Researcher: A glutamate paired with a nanobody lysine marks this site on bacterial 8-oxo-dGTP diphosphatase.

The target is: MREVVGAAVVRGGAVLACRRTAPPEAAGRWEFPGGKVESGETPEAALTREVVEELGCTVVVEHWLDGAAAIGGSHRLRVAVVRLDEGEPRPVEHDAVRWLGADQLDEVDWLEPDRPFLAELAEVLRQDRGDRRDR

The starting nanobody is: QVQLQESGGGLVQAGGSLRLSCTYSGQDFLYPLMGWFRQAPGKERETVATISSDGRRIQYADAVKGRFTISRDNAKDTVYLEMNSLKPEDTAVYYCASILYVKGIWIVANWGQGTQVTVSS

Numbering is sequential along each chain. How do they meet?

Modeller: That glutamate is target Glu31. Binder Lys103, in the CDR3 loop, forms salt bridges with it and with target Asp114, while CDR1 and CDR2 add further contacts. Every structure and outcome here is a computed prediction, not a laboratory measurement.

Researcher: The first trial edits the binder with Leu33→Tyr in CDR1 and Trp106→Arg in CDR3. The leucine grazes target Glu25, and the tryptophan rests against target Pro23 and Glu25.

Modeller: The pair ranks worse than the start. Tyr33 hydrogen-bonds to target Arg29 and the Glu25 backbone, but Arg106 finds no steady partner. Losing the aromatic packing may outweigh those gains.

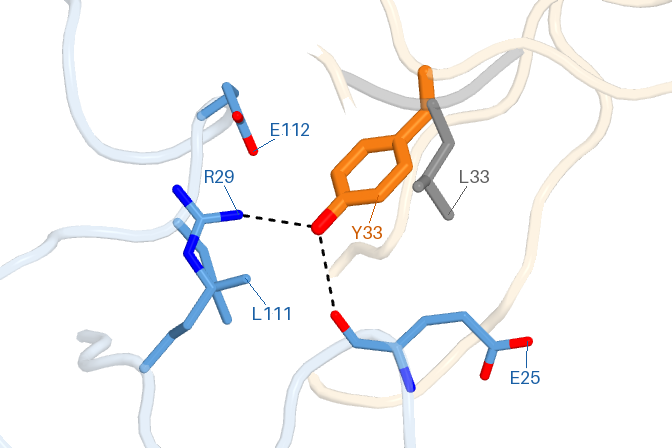
Leu33→Tyr near target Glu25, Arg29 and Glu112, with the old side chain gray, the new one orange and target residues blue. The close-ups each come from a single predicted structure, whose polar contacts are dashed; the description keeps to bonds found in a majority of the models.

Researcher: What about Arg57→Pro, Lys103→Gly and Ile107→Arg? Arg57, in CDR2, touches target Pro24 and pairs with Glu25. Lys103 holds its salt bridges, and CDR3's Ile107 lies against target Ile71 and His75.

Modeller: Predicted binding is greatly reduced. The nanobody cannot be placed reliably, perhaps because three anchors go at once.

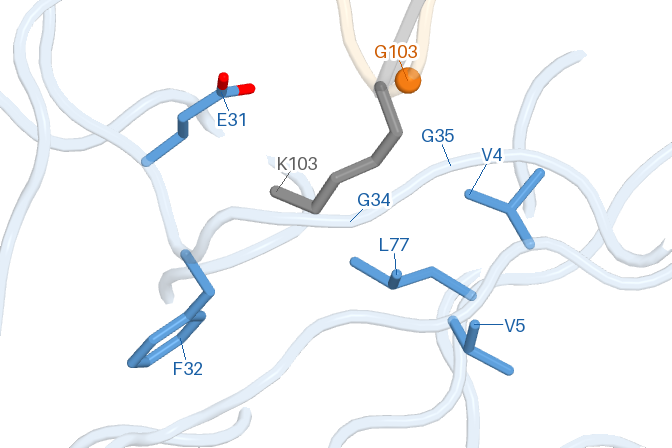
Lys103→Gly near target Val4, Glu31, Phe32 and Leu77.

Researcher: And Arg57→Tyr with Ile107→Arg, replacing the partners of target Glu25 and Ile71?

Modeller: This ranks far worse than the start. No trustworthy arrangement emerges, suggesting that keeping Lys103 is not enough.

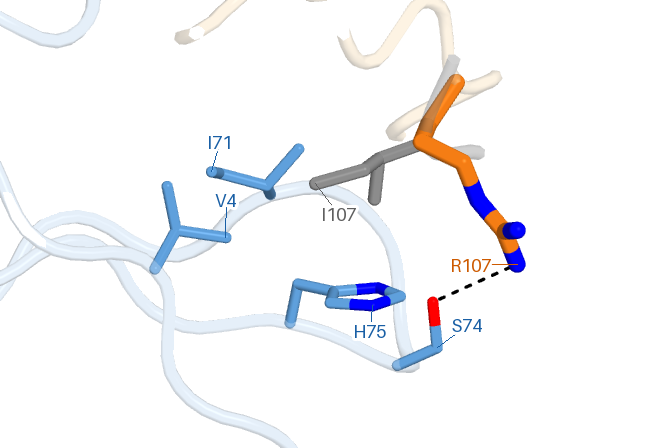
Ile107→Arg beside target Ile71 and His75.

Researcher: Next come Gly104→Lys and Ala109→Val in CDR3. The glycine has no steady contact, while the alanine shares a backbone hydrogen bond with target Gly72.

Modeller: Together they are predicted to boost binding, and both enter the running best. Lys104 forms salt bridges with target Glu50, Glu53, Glu54 and Glu93, and Val109 leans on target Gly72. A positive charge plausibly suits that acidic cluster, though neither edit is isolated.

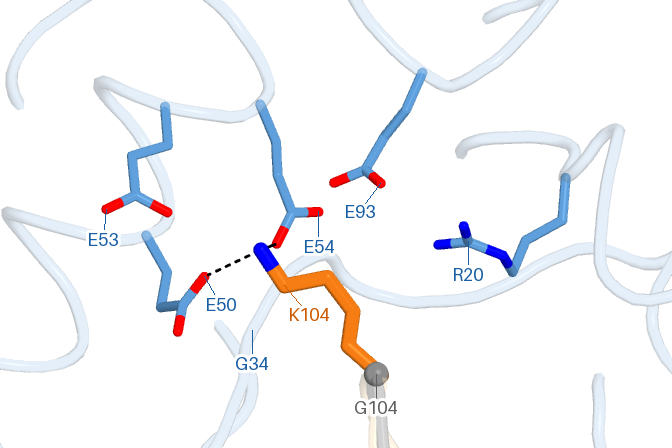
Gly104→Lys with target Glu50, Glu53, Glu54 and Glu93.

Researcher: How about Ser53→Met in CDR2 and Ile107→Ser? Binder Ser53 now has a backbone hydrogen bond to target Glu25, and Ile107 still meets target Ile71 and His75.

Modeller: They are expected to reduce affinity sharply. Met53 keeps the serine's contacts. Ser107 hydrogen-bonds to the target backbone at Ile71 and Gly72 but leaves His75, so polar bonds seem a poor substitute for hydrophobic bulk.

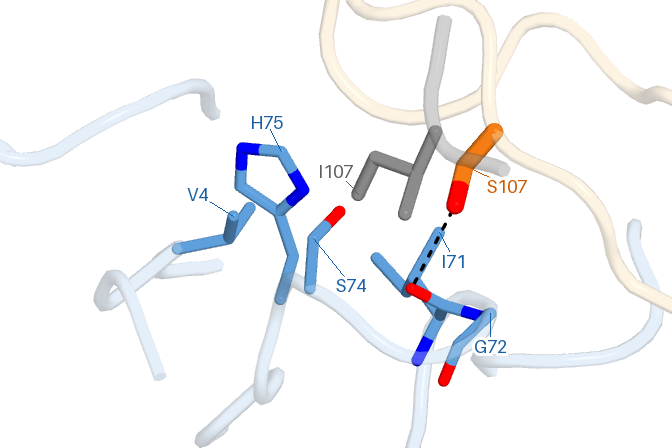
Ile107→Ser beside target Ile71, Gly72 and His75.

Researcher: Take Arg57→Phe and Ile107→Glu, at the salt bridge to target Glu25 and the packing against target Ile71.

Modeller: The design ranks far worse, with no dependable placement. Phenylalanine cannot form a salt bridge, and glutamate probably suits the nonpolar patch badly.

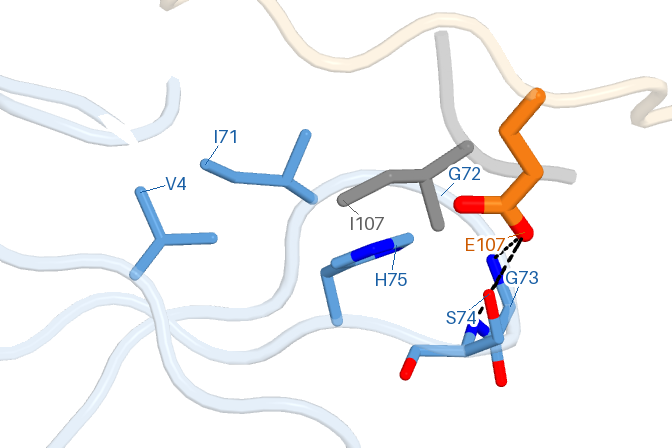
Ile107→Glu near target Val4, Ile71 and His75.

Researcher: What of Ser53→Val, Leu100→Asn and Lys104→Arg? The serine bonds to target Glu25, CDR3's Leu100 brushes target Pro113, and the lysine engages the acidic cluster.

Modeller: Predicted binding is essentially unchanged, so the running best stays. Arg104 keeps the same salt bridges, suggesting either positive side chain fits. Asn100 makes only glancing contact, and Val53 lets go of target Glu25 as other binder residues settle against it.

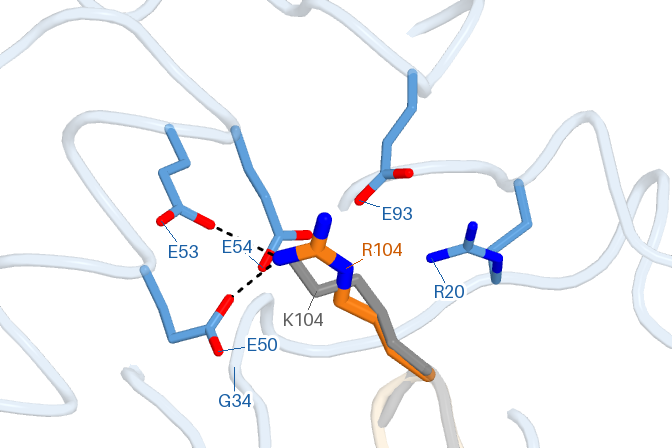
Lys104→Arg with target Glu50, Glu53, Glu54 and Glu93.

Researcher: Then Ser53→Arg and Ile107→Lys, where the old residues meet target Glu25, Ile71 and His75?

Modeller: These are predicted to destabilize the complex severely. The nanobody shifts, leaving Arg53 just reaching target Glu112 and Lys107 skimming target His75. Binder Arg57 also loses its salt bridge. Charge at the hydrophobic contact may drive the move.

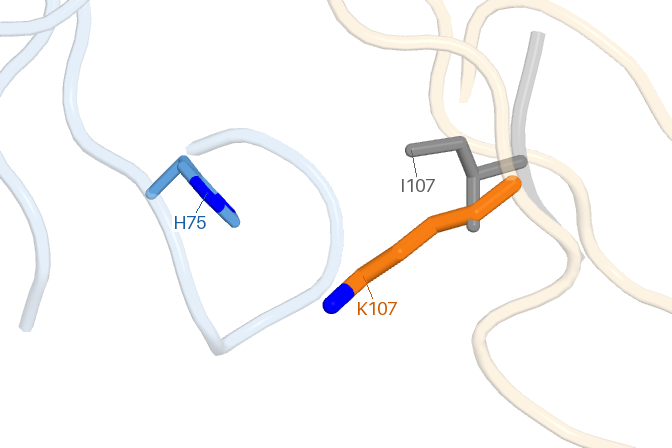
Ile107→Lys beside target His75, with the old binder laid onto the new pose.

Researcher: Consider Ser52→Glu, Ser53→Ala and Tyr101→Arg. Ser52 grazes target Glu25, and Ser53 bonds to it. CDR3's Tyr101 hydrogen-bonds to target Arg20 and lies against Arg20, Pro23 and Ala26.

Modeller: The combination is predicted to diminish binding. Arg101 retains target Pro23 and a backbone hydrogen bond to Arg20, but packs less widely. Glu52 and Ala53 hardly reach the target, and binder Arg57 loses its contacts. Either loop could be responsible.

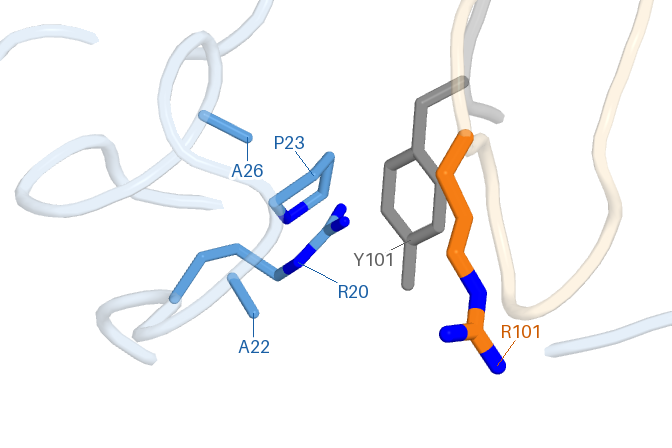
Tyr101→Arg near target Arg20, Pro23 and Ala26.

Researcher: And Ser53→Gly with Tyr101→Phe, at those hydrogen bonds to target Glu25 and Arg20?

Modeller: That ranks about the same and is not carried forward. Both bonds go, but Phe101 preserves the tyrosine's packing, so the ring seems to matter more than the hydroxyl.

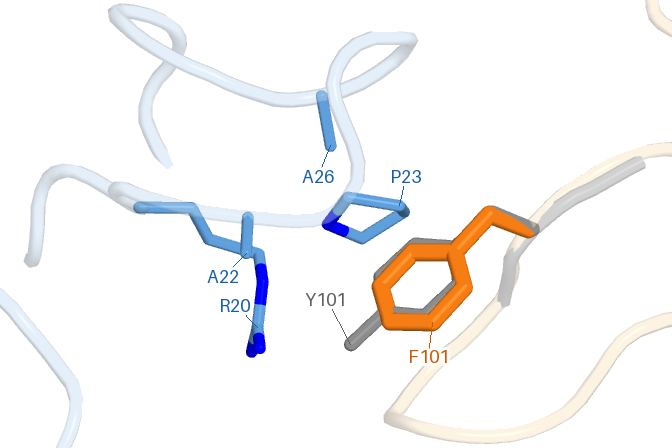
Tyr101→Phe near target Arg20, Pro23 and Ala26.

Researcher: What happens with Leu100→Val and Lys104→Gly? The leucine brushes target Pro113, and the lysine pairs with the glutamate cluster.

Modeller: Predicted binding is improved, making this the running best. Neither new residue has a steady contact, so local contacts do not explain it. CDR1 may compensate: Phe29 gains target Pro113, Leu30 makes a backbone hydrogen bond to target Glu112, and Tyr31 meets target Glu25.

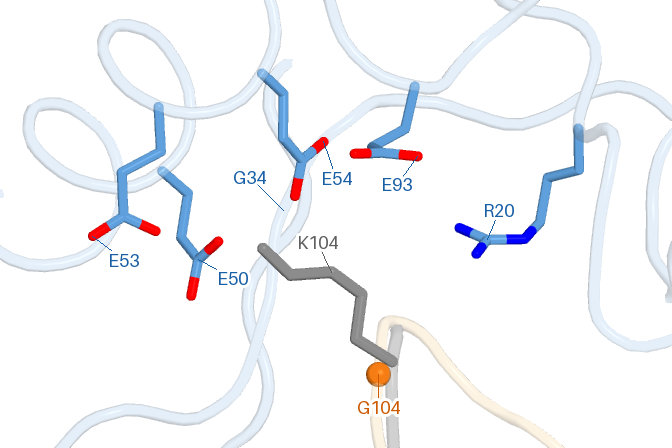
Lys104→Gly with target Glu50, Glu53, Glu54 and Glu93.

Researcher: Now Ser52→Asp and Arg57→Asn. The serine lightly touches target Glu25, while the arginine pairs with it and rests on target Pro24.

Modeller: A large reduction in affinity is expected. Asp52 grazes target Glu25, Asn57 scarcely reaches target Pro24, and the new CDR1 contacts disappear. Removing a positive charge and adding a negative one near a glutamate is probably unfavorable.

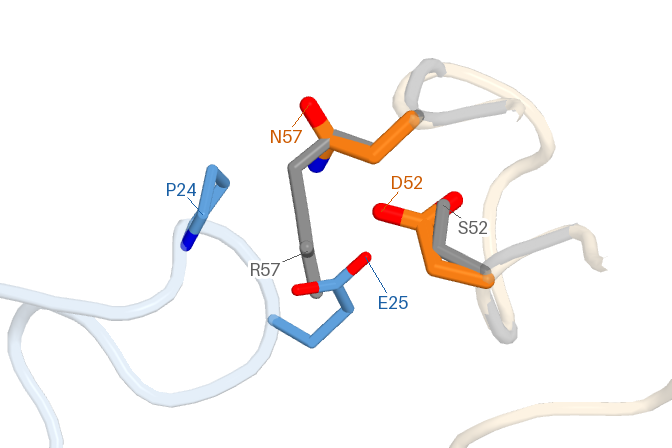
Arg57→Asn and Ser52→Asp near target Pro24 and Glu25.

Researcher: How do Phe29→Tyr and Leu30→Phe fare? Phe29 sits against target Glu112 and Pro113. Leu30 touches target Arg29 and bonds to Glu112.

Modeller: They rank worse. Tyr29 keeps only target Glu112, and Phe30 has no lasting contact. The larger side chains may fit this surface less well.

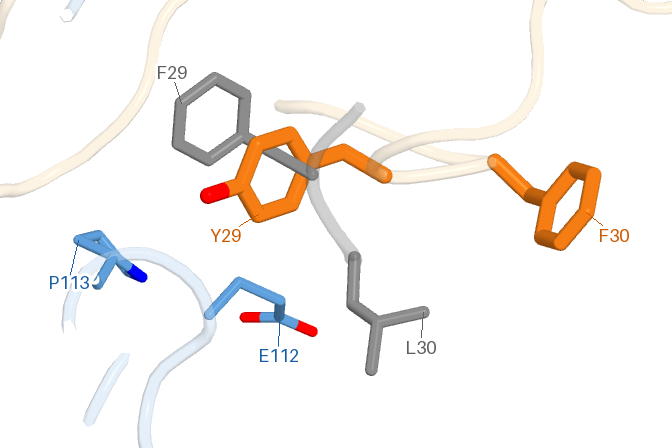
Leu30→Phe and Phe29→Tyr near target Glu112 and Pro113.

Researcher: What about Tyr31→Phe, Tyr101→Phe and Trp106→Phe? Tyr31 contacts target Glu25, Tyr101 target Arg20 and Pro23, and Trp106 target Pro23 and Glu25.

Modeller: Predicted binding is reduced. Phe101 keeps its packing, but Phe31 and Phe106 both lose target Glu25. Since Phe101 is tolerated in an earlier trial, the other two are likelier causes.

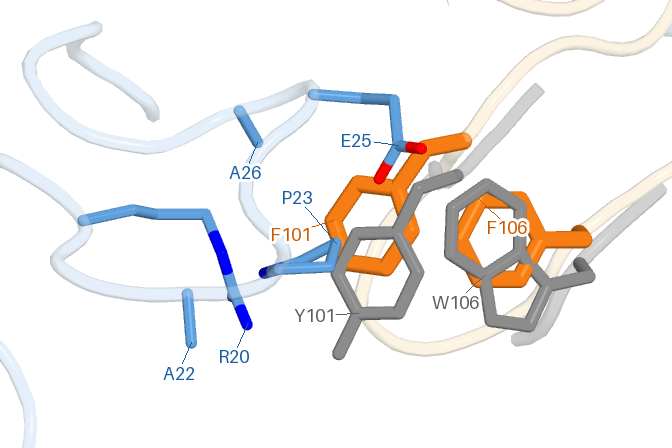
Tyr101→Phe and Trp106→Phe near target Arg20, Pro23 and Glu25.

Researcher: Next are Pro32→Tyr in CDR1, Gly104→Lys and Val109→Ile. Only the valine currently has steady contacts, with target Ile71 and Gly72.

Modeller: These are predicted to stabilize the complex, and all join the running best. Lys104 pairs with target Glu50, Glu53 and Glu54, while Tyr32 skims target Glu25 and Ile109 target Gly72. The salt bridges may help, but designs improve both on gaining and on losing this lysine, so its value seems to depend on context.

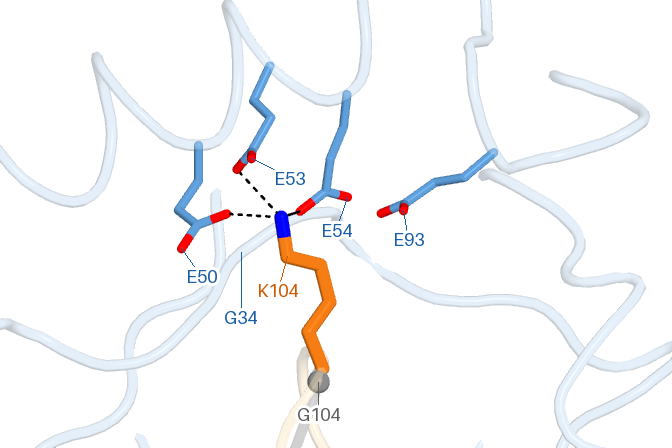
Gly104→Lys with target Glu50, Glu53 and Glu54.

Researcher: And Ser52→Asp with Ile109→Val? The serine brushes target Pro24 and Glu25, and the isoleucine target Gly72.

Modeller: That pair ranks worse. Val109 regains target Ile71 and Gly72, but Asp52 lies close to target Glu25, and binder Asp28 approaches target Glu112. Repulsion between like charges is the likely cost.

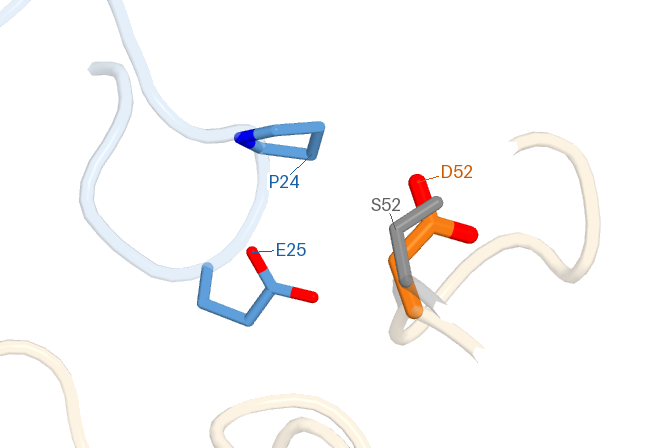
Ser52→Asp near target Pro24 and Glu25.

Researcher: Which design is best overall?

Modeller: The one carrying Pro32→Tyr, Leu100→Val, Gly104→Lys and Ala109→Ile, which ranks far better than the start and has a confidently predicted interface.

Its sequence is: QVQLQESGGGLVQAGGSLRLSCTYSGQDFLYYLMGWFRQAPGKERETVATISSDGRRIQYADAVKGRFTISRDNAKDTVYLEMNSLKPEDTAVYYCASIVYVKKIWIVINWGQGTQVTVSS

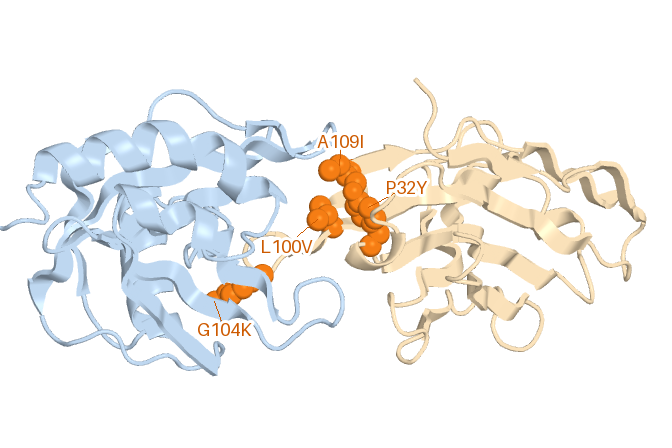
The final complex, with the target pale blue, the binder pale orange and side chains that differ from the start as orange spheres.

Researcher: What does this target want from a binder?

Modeller: The predictions favor an interface carried by CDR3, although every trial combines edits, so individual roles are inferred. They favor Lys103 pairing with target Glu31 and Asp114, hydrophobic Ile107 against target Ile71 and His75, an aromatic ring at binder position 101 against target Arg20 and Pro23, and Trp106 across target Pro23 and Glu25. A positive side chain at binder position 104 suits the glutamate cluster but appears optional.

The predictions argue against polar or charged residues at binder position 107 and acidic ones at 52, beside target Glu25. They also favor keeping binder Arg57: it is not among the final design's main contacts, yet every trial replacing it ranks far worse.